The target is a bacterial fimbrial-type adhesion domain-containing protein, and the binder is a helical miniprotein of 93 residues.

Target sequence: MKKLVKAALATAMVMGFSSYANAVGSNTGTVNFIGTIEDSPCSIVVGDEHQTVNLGHIGTGSLTGGKSSTAVPFKIRMEHCVFTTETKMSTVFSAAGNESTANPGNLALMGASGEMNGASIVIGTSKGAALKLGTASETKLQMDGNTPAKGLPNQEVDFSAWVKGDATGTIDIGEFNSQVNFQISYL

Starting binder: NEAIIKFLQSVAAMEPNPEDSVEEHNEWTEAQTKLFAARAKKAGLSKAEFRQYAALFQQVILQQFQKYVEAFRELKRERERRASGGKGGSKNN

This is the structural model for those sequences.
Amino acid sequence: MKKLVKAALATAMVMGFSSYANAVGSNTGTVNFIGTIEDSPCSIVVGDEHQTVNLGHIGTGSLTGGKSSTAVPFKIRMEHCVFTTETKMSTVFSAAGNESTANPGNLALMGASGEMNGASIVIGTSKGAALKLGTASETKLQMDGNTPAKGLPNQEVDFSAWVKGDATGTIDIGEFNSQVNFQISYL
Amino acid sequence: NEAIIKFLQSVAAMEPNPEDSVEEHNEWTEAQTKLFAARAKKAGLSKAEFRQYAALFQQVILQQFQKYVEAFRELKRERERRASGGKGGSKNN
């Protein structure tokens, strides 16, 4: 008697689930949410975590003899910062696998056939001073008026990028890309 | 290439000096970059090989900067503890 009742209840539950599944209407879907919580005083503005900086169309004549293209500015913004004793930021740019072979510390121009000859990408300060990959650029925090003063909730670091031609040799022509990773430390 | 790997291991094993300025640490980084480039040239690396070893070198350089930052933070904490203890010590005079 108990075994027959258990079998009947199991059958009814399976049939009941089928009814609920069939009630799902049209115009339904899923929104996926992704993100990372990290041990940092700041959050990077979402649009600034992954940027594309267009260096434009550059004539070889503007690079010949070690000349540089126009510096293109870019920034990395931080928001919702909460500081205690920090007074400065250090930004380090690093490249995984696309460092220039001819110009160590610069980024390679990566064309259709690999590294392009005769030029490289330079990352610099907002004032146009060149930064080598792996070196740190210091920026002072914007501070509040408290005693002791603390960093404001919004911060930014300002940089530029350009193409620099080699002093001699042939400059390859074509579309290029490259990429760089950044890390910001608060000190 | 064993020579380049040994060089990378030697760079990874160095202890950064937290009393260095960021500029002084950058000078050390640039010196290591020159040594890496010289070793890569001596080894006659293909472009593909250079990219692989350069990626490892950049990872080591980033790790060394992270070590420098942490050592700087610890030194700052230690100086703050000594300043507090120094004030307490003056009270006995």

The site spans target strands bearing Ser90, Val92, Gln183 and Leu187, and nearby loops that include Thr101, Glu115 and Thr135. The binder covers it with helices 2 and 3. All structures and outcomes here are computed, not measured, so any effect on binding is only a plausible computational prediction.

## Variant 1: Glu27Ala

Glu27, in binder helix 2, makes no steady contact with the target. With alanine here, the design ranks about the same. Ala27 also stays clear of the target, so the lost charge probably had little role at the interface. The starting design remains the best so far.

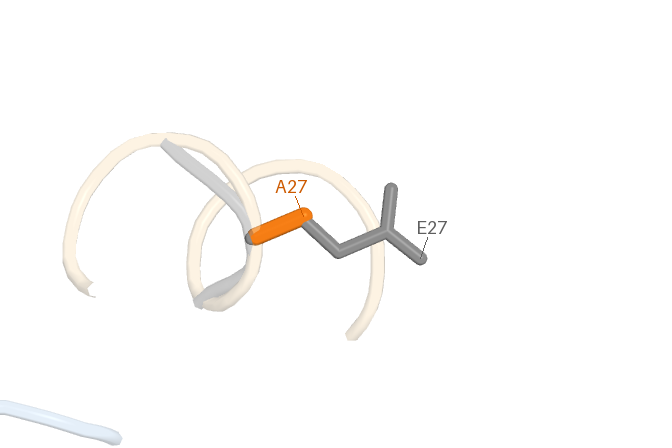
Glu27Ala, with no target residue near enough to draw; close-ups show the old side chain in gray, the new in orange and target residues in blue. Here and below, any dashes link polar atoms that lie close in one sampled model; only those that persist from model to model count as bonds in the text.

## Variant 2: Leu56Gln

Leu56, in binder helix 3, likewise has no steady target partner. The rank is essentially unchanged, and leucine stays. Glutamine is more polar but finds no partner either.

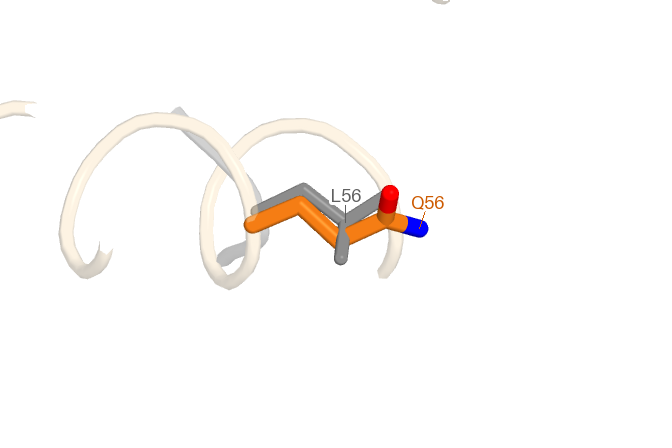
Leu56Gln, with no target residue close enough to show.

## Variant 3: Gln66Arg

Gln66, in helix 3, packs against target Gln183 and hydrogen-bonds to it. The variant ranks level with the start and is not kept. Arginine preserves both interactions, suggesting that either long hydrogen-bond donor can serve here.

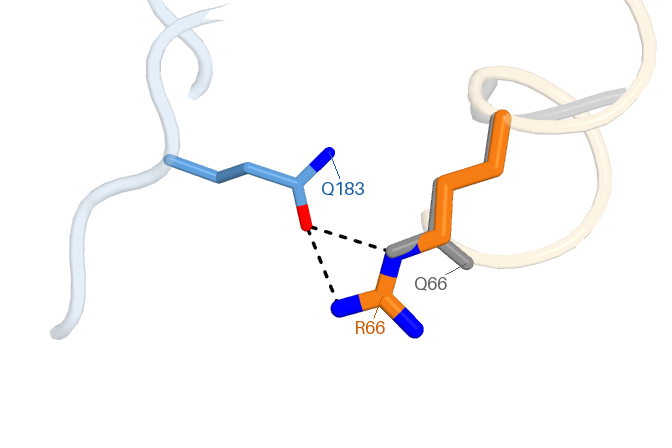
Gln66Arg beside target Gln183.

## Variant 4: Asn26Trp

Asn26, in helix 2, rests on target Thr135 and hydrogen-bonds to the backbone of Ala136. Tryptophan ranks far worse and is discarded. The model no longer places the binder with confidence. A small amide can approach the target backbone closely, whereas a bulky indole probably cannot fit or reproduce that bond.

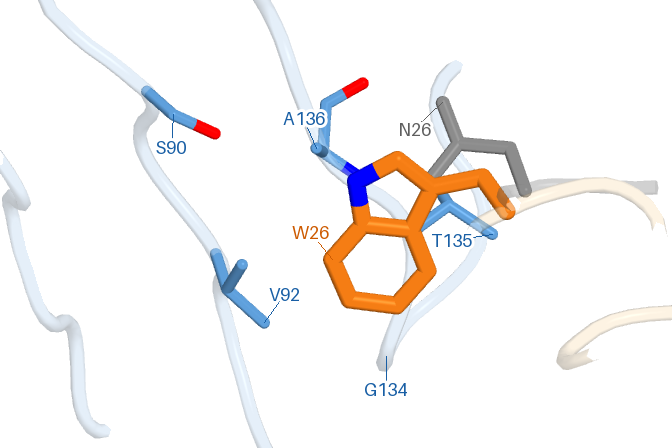
Asn26Trp with target Ser90, Val92, Gly134, Thr135 and Ala136.

## Variant 5: Val22Glu

Val22, in helix 2, packs against target Ala136 and Glu138. This variant also ranks far worse, so valine stays. No reliable binding arrangement emerges. The likely cause is that a negative charge replaces a compact nonpolar group right beside the target's acidic Glu138.

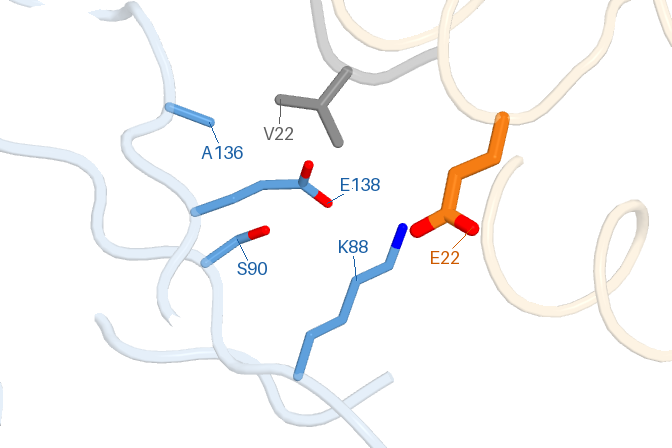
Val22Glu, overlaid on the earlier design's pose, with target Lys88, Ser90, Ala136 and Glu138.

## Variant 6: Phe65His

Phe65, in helix 3, lies against target Ser90, Val92 and Ala136. Histidine ranks better, giving a new best design so far. His65 still packs on Val92 and now hydrogen-bonds to Ser90. Its ring probably suits this mixed surface because it offers both a flat face and a polar nitrogen. Elsewhere, binder Thr33 gains contact with target Pro104, Phe50 reaches target Ser100, and Gln58 hydrogen-bonds to target Glu99.

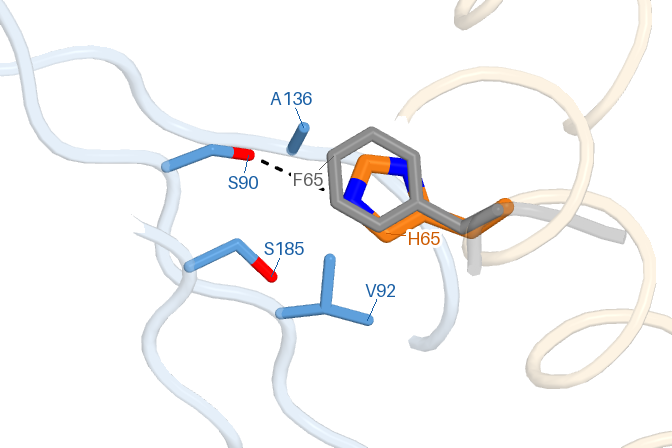
Phe65His with target Ser90, Val92, Ala136 and Ser185.

## Variant 7: Phe50Tyr, Arg51Ala, Val69Ala

All three positions lie in helix 3. Phe50 packs on target Ser100 and Thr101, and Val69 on Ser185 and Leu187. Arg51 lies against target Gly97, Met110 and Glu115, forming a hydrogen bond to the Gly97 backbone and a salt bridge with Glu115.

The combination ranks worse and is dropped. Tyr50 only grazes target Glu99 and Pro104, Ala51 only grazes Gly97, and Ala69 keeps just Leu187. Binder Asn26 and Leu62 gain packing, while Thr29, Glu30 and Thr33 lose some. The shortened side chains plausibly cost interactions, but no single mutation can be blamed.

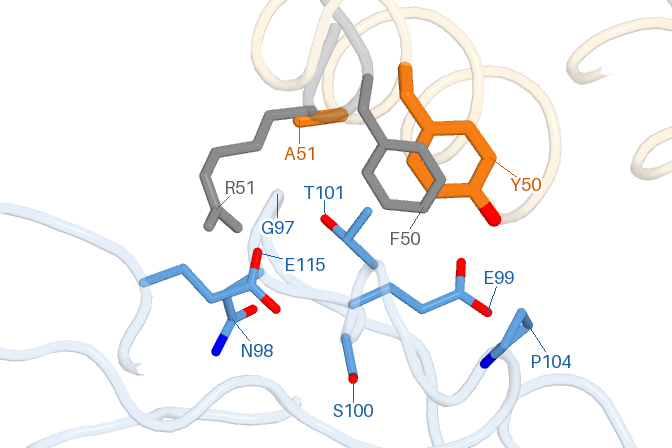
Arg51Ala and Phe50Tyr with the target's Gly97 to Thr101 stretch, Pro104 and Glu115.

## Variant 8: Glu30Trp, Arg73Met, Lys76Gln

Glu30, in helix 2, packs on target Lys132 and Thr135. In helix 3, Arg73 hydrogen-bonds to the backbone of target Tyr186, while Lys76 touches Thr85 and bonds to its backbone.

Together the mutations rank far worse, and none is kept. Trp30 packs on target Pro104 and Lys132, Met73 settles on Leu187, and Gln76 has no steady partner. The new packing may be a poor exchange for the lost backbone hydrogen bonds.

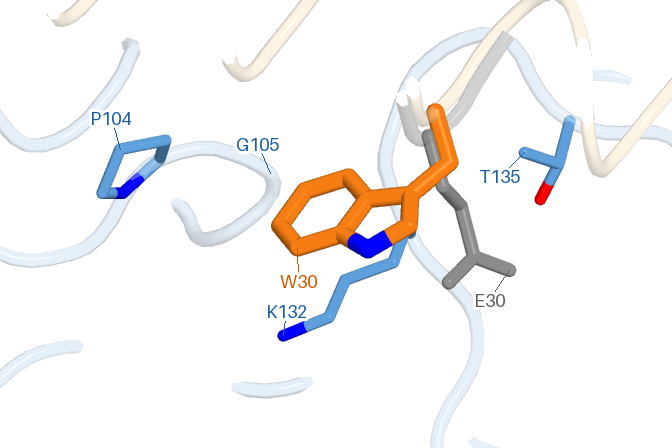
Glu30Trp with target Pro104, Gly105, Lys132 and Thr135.

## Variant 9: Lys47His, Lys76Arg, Glu80Lys

Along helix 3, Lys47 hydrogen-bonds to target Asn117, Lys76 bonds to the Thr85 backbone, and Glu80 just brushes Thr85. The result ranks far worse and is set aside.

His47 scarcely reaches target Glu115, Arg76 shifts to Leu187, and Lys80 has no steady contact. Binder Arg51 also loses its salt bridge. Arginine preserves the charge at 76 without preserving the hydrogen bond, so geometry may matter, although the other mutations cloud the comparison.

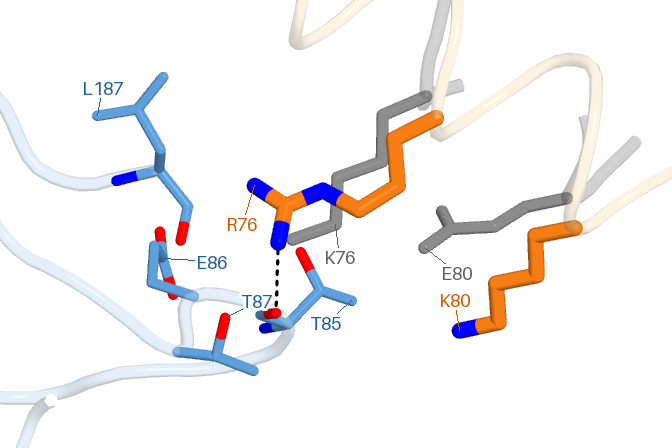
Lys76Arg and Glu80Lys with target Thr85, Glu86, Thr87 and Leu187.

## Variant 10: Ala54Gly

Ala54, in helix 3, lightly touches target Glu99. Glycine leaves the rank much as it was and is not adopted here. The faint contact disappears, so the methyl group apparently contributes little.

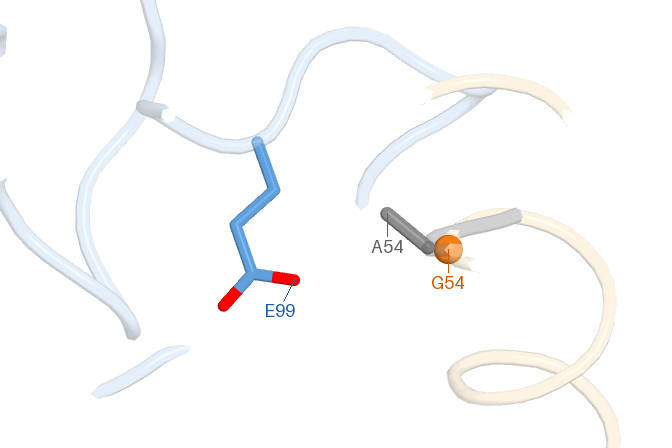
Ala54Gly near target Glu99.

## Variant 11: Val22Ala, Phe50Met, Lys76Gln

In the best design so far, Val22 packs on target Glu138, Phe50 on Ser100 and Thr101, and Lys76 on Thr85, whose backbone it also bonds. This set ranks far worse and is discarded. The binder's placement becomes uncertain, so new contacts cannot be read. Altering widely separated supports at once may leave too little to position it.

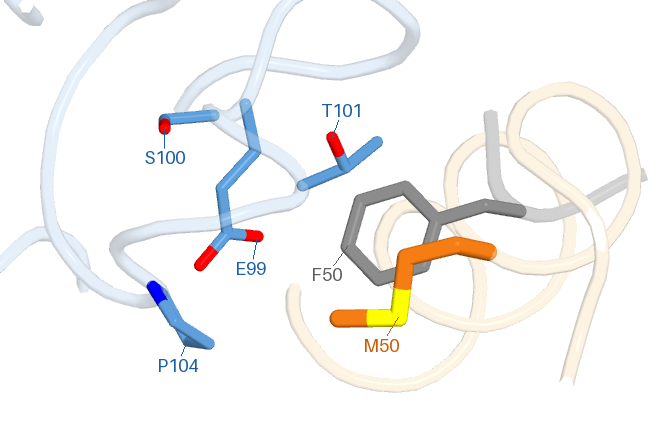
Phe50Met with target Glu99, Ser100, Thr101 and Pro104.

## Variant 12: Thr29Val

Thr29, in helix 2, packs against target Gly134 and Thr135. Valine ranks better and joins His65 in the best design so far. It touches the same residues, while binder Arg51 loses its salt bridge with target Glu115. The contacts therefore do not explain the gain. Possibly a methyl group suits this packing better than threonine's hydroxyl, which had no hydrogen bond to the target.

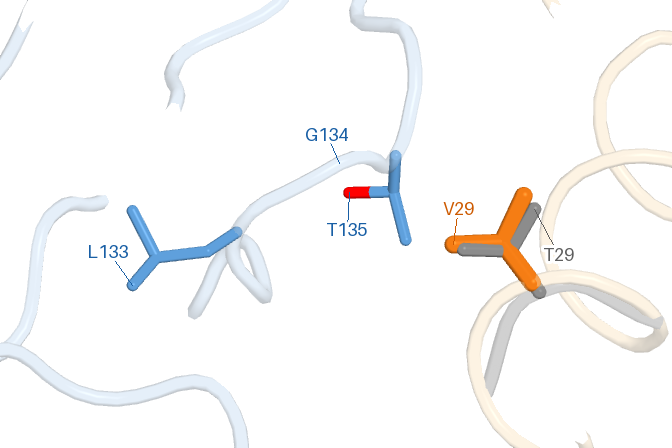
Thr29Val with target Leu133, Gly134 and Thr135.

## Variant 13: Lys47Ile, Phe50Asp, Lys76Leu

Lys47 now hydrogen-bonds to target Asn117 and the Glu115 backbone. Phe50 covers target Glu99, Ser100 and Thr101, and Lys76 bonds to the Thr85 backbone. The variant ranks far worse and goes no further.

None of the new side chains holds a steady contact, and binder Glu30, Thr33 and Ala37 lose packing too. Isoleucine and leucine side chains cannot donate hydrogen bonds, and aspartate may be repelled by target Glu99. Any of these could contribute.

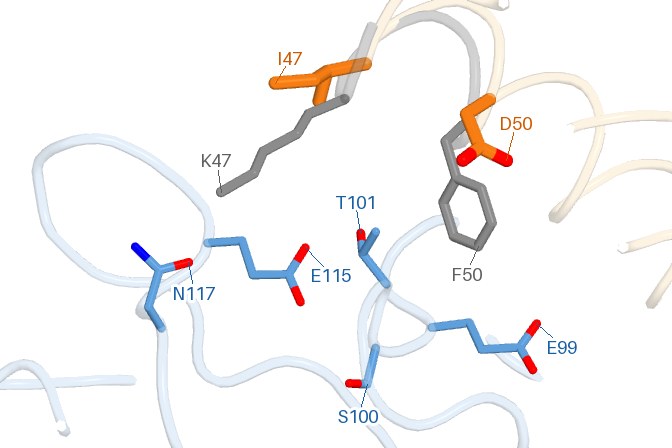
Phe50Asp and Lys47Ile with target Glu99, Ser100, Thr101, Glu115 and Asn117.

## Variant 14: Glu15Gln, Ala54Gly, Glu80Leu

Glu15, in a binder loop, and Glu80, in helix 3, have no steady target contacts, while Ala54 brushes target Glu99. The trio ranks better, and all are carried forward.

Leu80 packs on target Thr85, and binder Gln58 gains contact with target Ala95. Gln15 and Gly54 have no steady partners. Ala54Gly alone made little difference earlier, and leucine against a threonine methyl group is a plausible source of the gain. However, neither Glu80Leu nor Glu15Gln is tested alone.

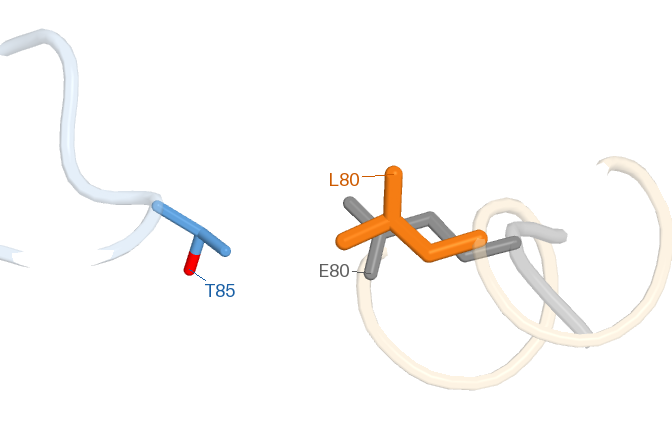
Glu80Leu beside target Thr85.

## Variant 15: Leu35Gln

Leu35, in helix 2, has no lasting contact with the target. Glutamine ranks neither better nor worse to any clear degree, so leucine remains. Gln35 is also out of contact, which probably explains the tolerance.

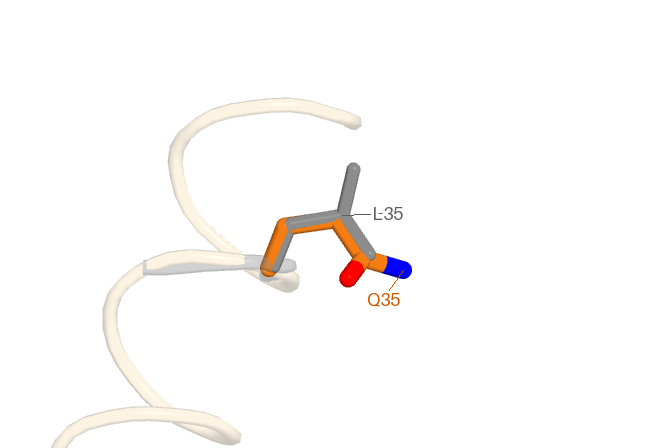
Leu35Gln, with no target residue within drawing range.

## Variant 16: Glu30Gln, Phe50Gln, Arg73Val

Glu30 packs on target Lys132 and Thr135, Phe50 packs on Glu99 and Thr101, and Arg73 bonds to the Tyr186 backbone. The variant ranks worse and is not kept.

Gln30 only skims target Thr135, Gln50 skims Thr101, and Val73 skims Tyr186 and Leu187. Binder Thr33 and Ala37 also lose target Pro104. Removing a charge, an aromatic ring and a hydrogen-bond donor together seems to loosen both helices.

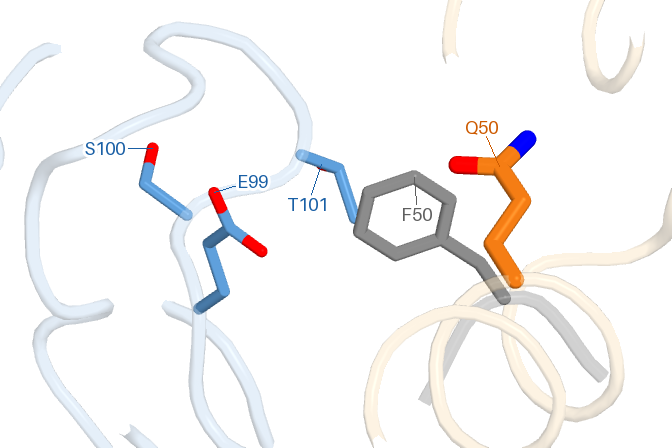
Phe50Gln with target Glu99, Ser100 and Thr101.

## The resulting design

The best design overall is variant 14, carrying Glu15Gln, Thr29Val, Ala54Gly, Phe65His and Glu80Leu. It ranks far better than the start, and its interface is predicted with confidence.

Final sequence: NEAIIKFLQSVAAMQPNPEDSVEEHNEWVEAQTKLFAARAKKAGLSKAEFRQYGALFQQVILQQHQKYVEAFRELKRERLRRASGGKGGSKNN

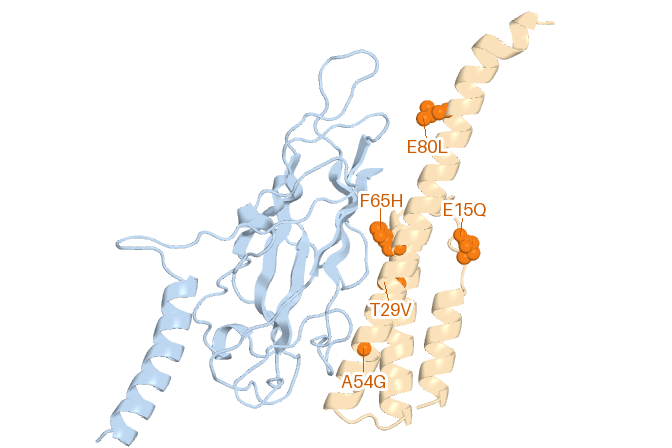
The final complex, with the target in pale blue, the binder in pale orange and side chains that differ from the start as orange spheres.

## What the target wants

The predictions favor close-fitting side chains on binder helix 2: Val22 against target Ala136 and Glu138, Asn26 bonded to the Ala136 backbone, and Val29 against Gly134 and Thr135. On helix 3, they favor the polar ring of His65, which bonds to target Ser90 while covering Val92. Binder Leu62, Val69 and Phe72 supply packing on the strands, and either glutamine or arginine at 66 can pair with target Gln183.

Evidence from combined mutations is less certain. It supports the ring of Phe50 over target Thr101, an acidic Glu30 near target Lys132, and a nonpolar Leu80 against target Thr85. It also supports long, basic donors at binder Lys47, Arg51, Arg73 and Lys76, reaching target Asn117 and the backbones of Gly97, Tyr186 and Thr85, respectively.

The predictions argue against an acidic residue at 22, a bulky one at 26, and sets of mutations that replace Phe50 or strip away these hydrogen bonds. Binder positions 27, 35 and 56, which lack steady target contacts, tolerate the substitutions tried but gain nothing from them.